# Editing a nanobody against the archaeal protein MJ1419

The target, UPF0147 protein MJ1419: MVFGSAASEKTPEEILKGVALMLDEIINDTTVPRNIRAAAEKAKEAVLKEGEEPIVRSATAIHILDEISNDPNMPLHTRTQIWSIVSELERVK

The starting nanobody: QLQLVESGGGLVQAGGSMRLSCAASRNIINYIMGWHRQAPGKQRELVAKIYEGLIEYADSVKGRFTISRDNTKNTVYLQMNSLKVEDTAVYYCAAMSFRRIRLYWGQGTQVTVSS

Modelled complex:
Amino acid sequence: MVFGSAASEKTPEEILKGVALMLDEIINDTTVPRNIRAAAEKAKEAVLKEGEEPIVRSATAIHILDEISNDPNMPLHTRTQIWSIVSELERVK
Amino acid sequence: QLQLVESGGGLVQAGGSMRLSCAASRNIINYIMGWHRQAPGKQRELVAKIYEGLIEYADSVKGRFTISRDNTKNTVYLQMNSLKVEDTAVYYCAAMSFRRIRLYWGQGTQVTVSS
């Protein structure tokens, strides 16, 4: 958990909303194989799931993405997008 | 476990240059490697990342910073030129493997740019 500067730090909800937008870039990219886009959609559902603690939503999203991470058909640009998404998800504590 | 150790940080005058290094404890050929930074009171931000032939930079550093890697030395570099006071931050090396999604972070190296 980063305890950083109070006023400028994103809340867990702000982080998760940002991650949902990043996942949309994958979901809507028709150059990305359908199974990978489907996983991004499920990760978005996990990130936005009402009634779950933010840390659980974050961990669930990472697990979903991990299940398709080894897919050899994942485009190079999608791999770097997932890196950025995971970096943001790790900030949720 | 992949361990990352940054070096090369320090104090530099505005307009100067500095090169950061990130030594990895194992082969990095299959990792996305990158640098993030966190200035006081600000959120951590991506600076640069490199994977295969794909290199990406934050807009704020394009044309001034260059990321490179030497897979034979398991080392990633960040060459920083034309440094500005706003480049002052702790710089973190980061890596991610796609065999199992996990981000590995170094402990960071301080870069301070004085006017």

The site is largely helical, with the target's hydrophobic L65, L76, I82, W83 and V86 among polar D66, S69, N70, R79, T80 and E90. The nanobody meets it with its three CDR loops and its framework. Numbering is sequential along each chain, not by an antibody scheme. Nothing here has been made or tested: all structures and outcomes are computed.

Variant 1. Changing K to Y at position 49 (CDR2), M to E at 96 and I to R at 101 (both CDR3) is expected to give a much weaker binder. Binder M96 and I101 originally share target V86, so charges there probably suit the surface poorly, though no reliable pose confirms this.

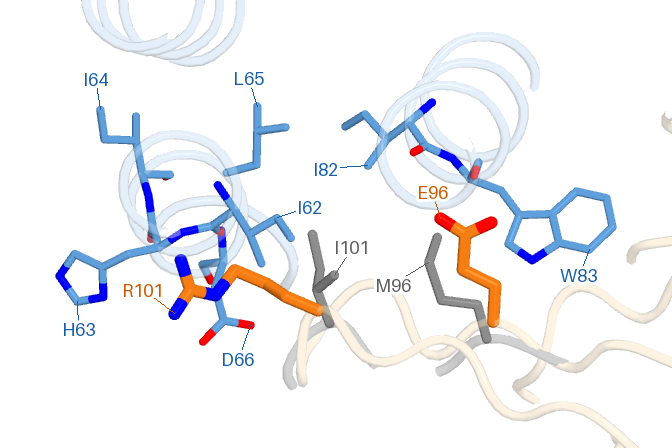
I to R at 101 and M to E at 96, overlaid on the earlier pose near target L65, D66 and W83, with old side chains gray, new ones orange and target residues blue. Only one of the repeated predictions is pictured each time, with dashes for its possible hydrogen bonds; the description keeps to bonds found in a majority of the models.

Variant 2. With G to P at position 34 (CDR1) and L to M at 54 (CDR2), a much weaker binder is expected. Binder G34 grazes target W83, while L54 rests against target L76 and T80. The new pose is uncertain, but proline may distort the backbone.

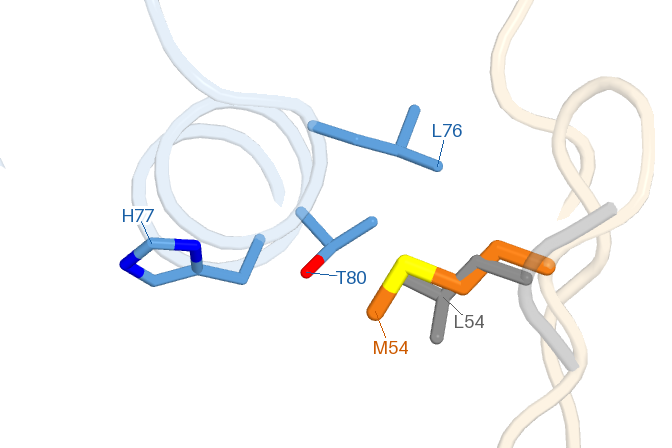
L to M at 54, overlaid on the earlier pose beside target L76, H77 and T80.

Variant 3. L to S at position 54, I to T at 55 (CDR2) and F to M at 98 (CDR3) yield a predicted weaker binder. No dependable pose emerges. Replacing L54 and F98, which lies against target R79 and I82, plausibly costs packing.

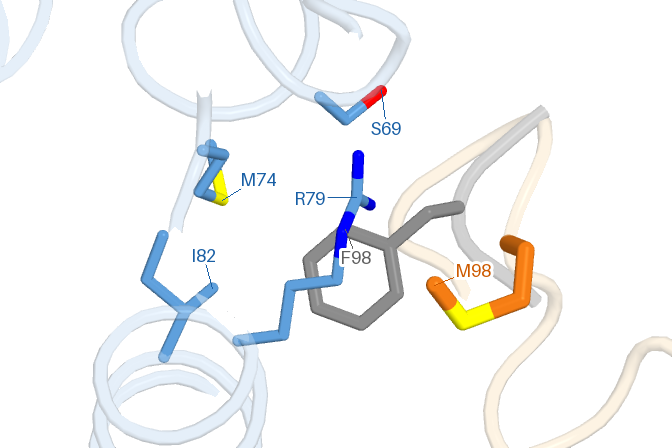
F to M at 98 near target S69, R79 and I82.

Variant 4. Pairing Y to Q at position 51 (CDR2) with R to Y at 100 (CDR3) is expected to make a weaker binder. Binder Y51 leans on target L76 and R79, whereas R100 only brushes target D66. Losing the ring at 51 may matter more, but the pose is unresolved.

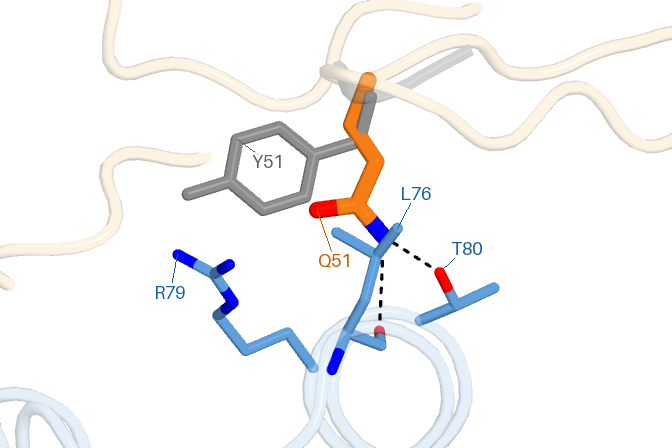
Y to Q at 51 beside target L76, R79 and T80.

Variant 5. The edits are G to D at position 34, K to N at 49 and A to G at 94 (CDR3), and the prediction is a much weaker binder. All three original residues border target W83. Their replacements, which cannot be placed reliably, may surround its ring less well.

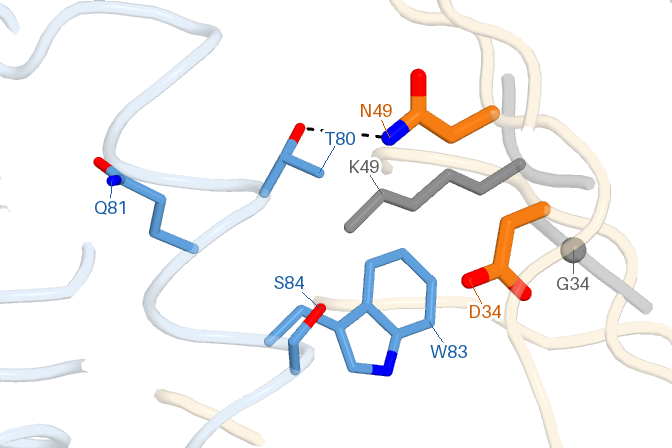
K to N at 49 and G to D at 34 near target T80, W83 and S84.

Variant 6. A design with L to W at position 54 and E to S at 56 (CDR2) is expected to be a much weaker binder. Both original residues contact target T80, E56 through a hydrogen bond. Without a trustworthy pose, crowding by tryptophan and loss of that bond remain guesses.

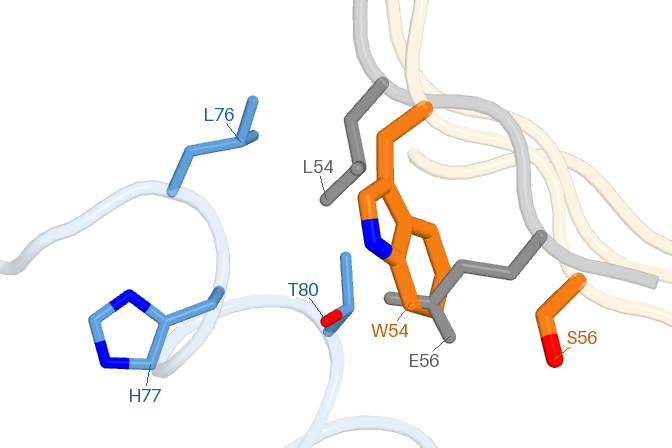
L to W at 54 and E to S at 56 beside target L76 and T80.

Variant 7. Combining I to A at position 32 (CDR1), R to E at 99 (CDR3) and I to L at 101 is expected to give a stronger binder. L101 keeps packing against target L65, D66, S69 and V86 and adds I82, perhaps fitting this patch better. A32 retains only target W83, and E99 makes glancing contacts. All three edits carry forward as the best design so far.

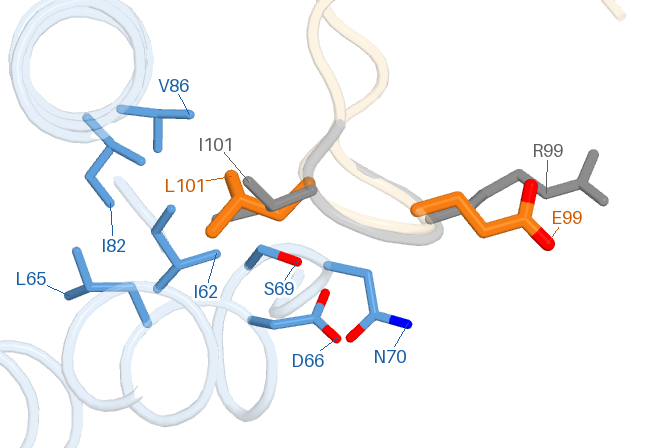
I to L at 101 and R to E at 99 near target L65, N70 and I82.

Variant 8. F to L at position 98 and L to V at 101 make a predicted weaker binder than the best design so far. L98 loses the backbone hydrogen bond to target S69 and hardly reaches R79, while V101 gives up target L65 and S69. Both side chains may be too small.

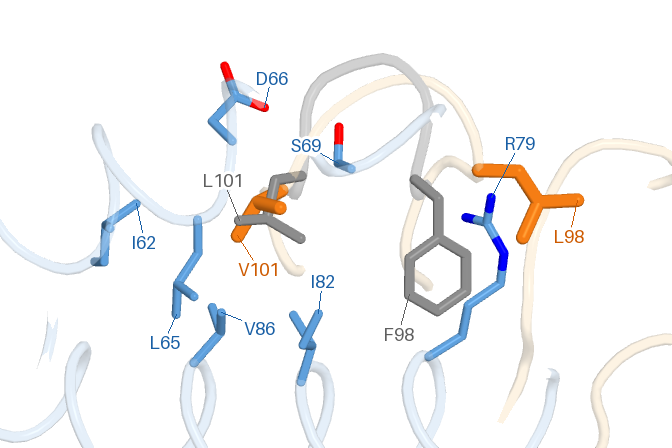
L to V at 101 and F to L at 98 near target L65, S69 and R79.

Variant 9. After Y to V at position 51, M to H at 96 and F to E at 98, the expectation is a much weaker binder. The old side chains cover target L76, R79, W83 and V86. Smaller or more polar ones probably do this poorly, although their placement is uncertain.

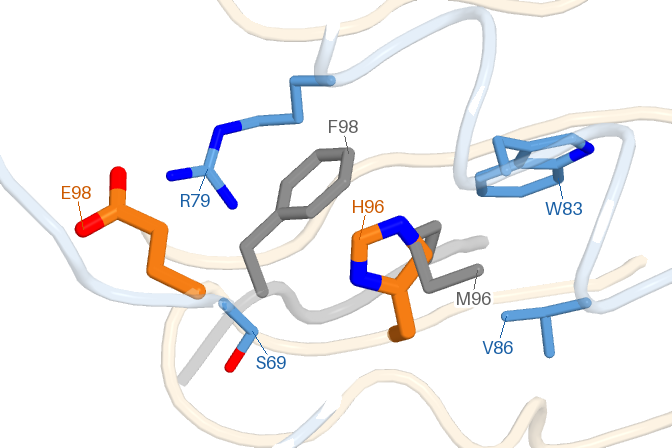
F to E at 98 and M to H at 96 near target R79, W83 and V86.

Variant 10. Changing G to H at position 53 (CDR2) and L to G at 103 (CDR3) is expected to produce a weaker binder. H53 gains target L76, but glycine abandons leucine's packing against target W83, V86 and S87, a loss that seems to outweigh the gain. Binder W105 also loses its hydrogen bond to target E90.

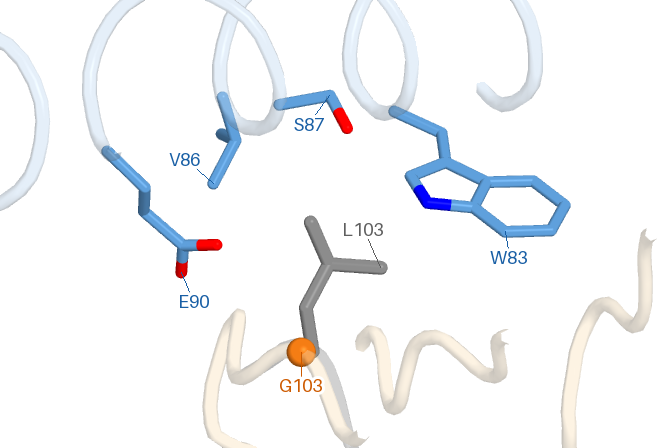
L to G at 103 beside target W83, V86, S87 and E90.

Variant 11. With Y to W at position 51 and L to T at 54, the nanobody is expected to be a weaker binder. W51 reaches the same target residues as tyrosine, while T54 loses target T80 and binder E52 loosens from target L76. Thinner CDR2 packing may be responsible.

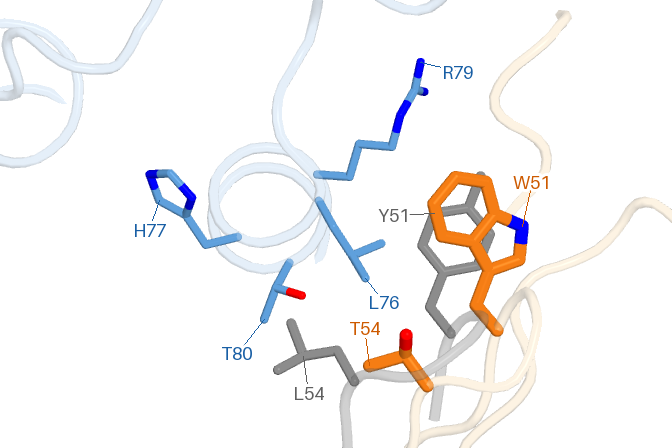
Y to W at 51 and L to T at 54 near target L76, R79 and T80.

Variant 12. Y to W at position 31 (CDR1), K to M at 49 and E to D at 56 give a predicted stronger binder. M49 gives up lysine's hydrogen bonds but still lies against target T80 and W83, possibly avoiding the cost of burying a charge. D56 settles against target T80, and W31 makes no lasting contact. All three edits are kept.

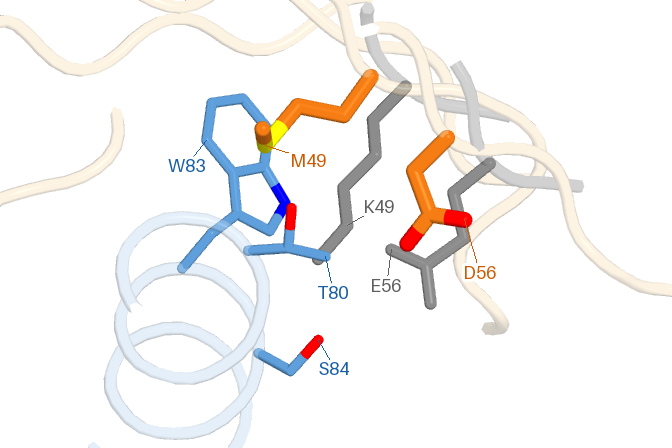
K to M at 49 and E to D at 56 beside target T80, W83 and S84.

Variant 13. From L to I at positions 54 and 101, plus L to F at 103, a weaker binder is expected. I101 trades target L65 and I82 for I62, again suggesting that leucine's branching fits better. I54 keeps target L76, and F103 adds packing against target E90, so neither shows an obvious fault.

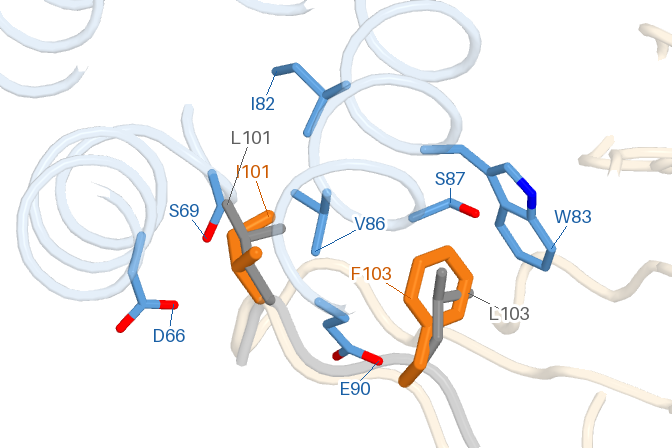
L to I at 101 and L to F at 103 near target I82, W83 and E90.

Variant 14. Together, A to L at position 94, R to F at 102 (CDR3) and L to I at 103 are expected to make a much weaker binder. L94 still meets target W83, but binder I103 and L46 do not, so the added bulk may displace them. F102 finds no steady partner.

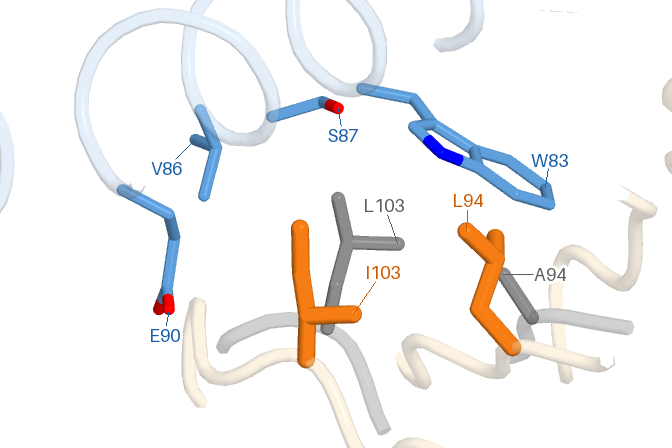
L to I at 103 and A to L at 94 near target W83, V86 and S87.

Variant 15. Changing E to M at position 52 (CDR2) and E to L at 99 is expected to give a stronger binder. L99 rests against target N70, which glutamate only skimmed, and removing a negative charge near target D66 may also help. M52 has no stable contact. Both edits join the best design so far.

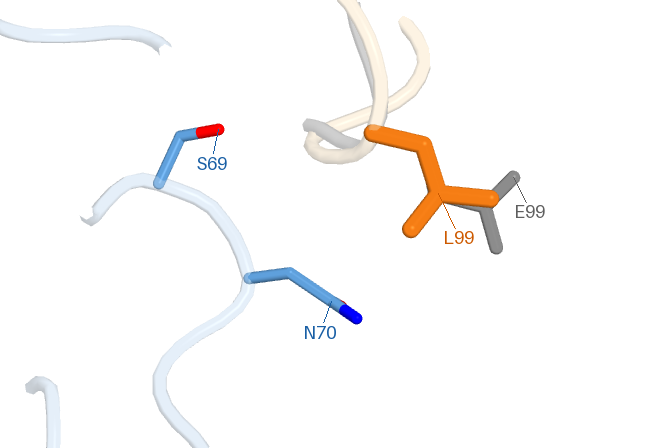
E to L at 99 beside target S69 and N70.

Variant 16. For M to E at position 49, D to L at 56 and L to Y at 103, the prediction is a much weaker binder. The pose is unreliable, but E49 would put a charge beside target W83, and L56 cannot form aspartate's side-chain hydrogen bonds near target T80. Y103 may crowd the helix.

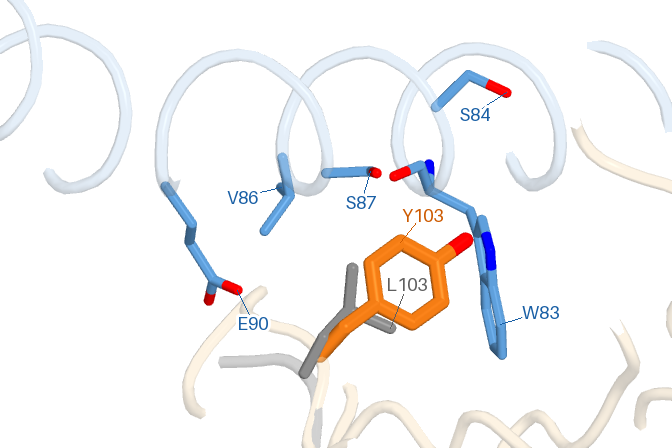
L to Y at 103, overlaid on the earlier pose near target W83, S87 and E90.

Variant 17. With I to W at position 55 and F to E at 98, a much weaker binder is expected. W55, like isoleucine, merely grazes target L76. E98 keeps a backbone hydrogen bond to target N70 but loses S69 and R79, and binder L99 slips off N70, making the lost ring the likelier cause.

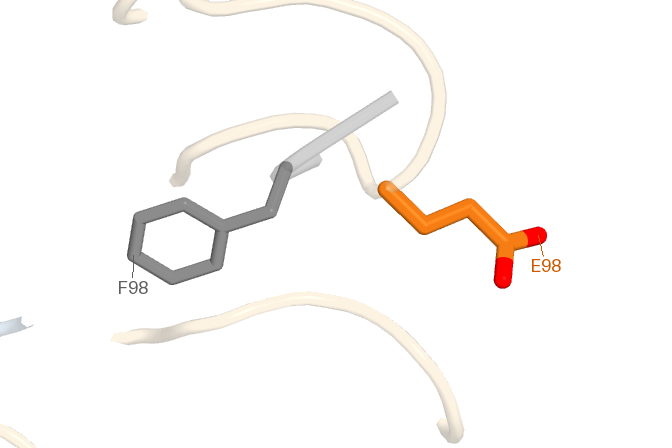
F to E at 98, with the old binder overlaid on the new pose and no target residue near enough to draw.

The best design overall is variant 15, expected to be a much stronger binder than the start: QLQLVESGGGLVQAGGSMRLSCAASRNIINWAMGWHRQAPGKQRELVAMIYMGLIDYADSVKGRFTISRDNTKNTVYLQMNSLKVEDTAVYYCAAMSFLRLRLYWGQGTQVTVSS

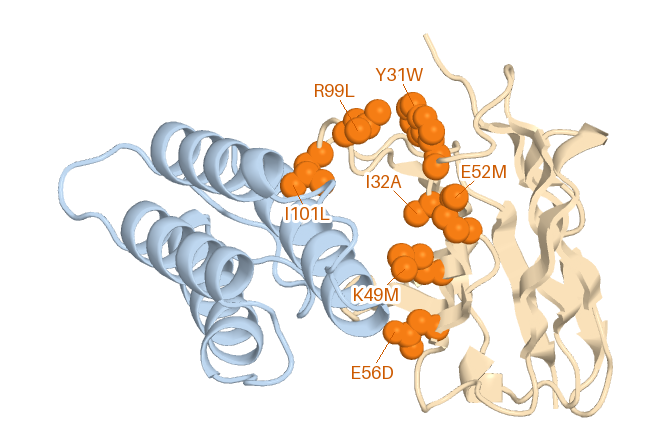
The final complex, with the target pale blue, the binder pale orange and side chains that differ from the start as orange spheres.

The predictions favor a largely nonpolar surround for target W83, built from binder A32, H36, L46, M49, A94, M96 and L103. In CDR3, they favor aromatic F98 against target S69 and R79, leucine at 99 beside target N70, and leucine at 101 across target L65, I82 and V86, with backbone hydrogen bonds anchoring the loop. In CDR2, they favor aromatic Y51 on target R79, hydrophobic L54 on target L76 and a short hydrogen-bonding residue, D56, at target T80.

They disfavor charges at binder positions 49, 96, 98 and 101, smaller side chains at 98, 101 and 103, and replacing compact G34 or A94. Extra bulk at 51, 54 or 103 brings no predicted benefit. Because every variant combines edits, each of these preferences is an inference.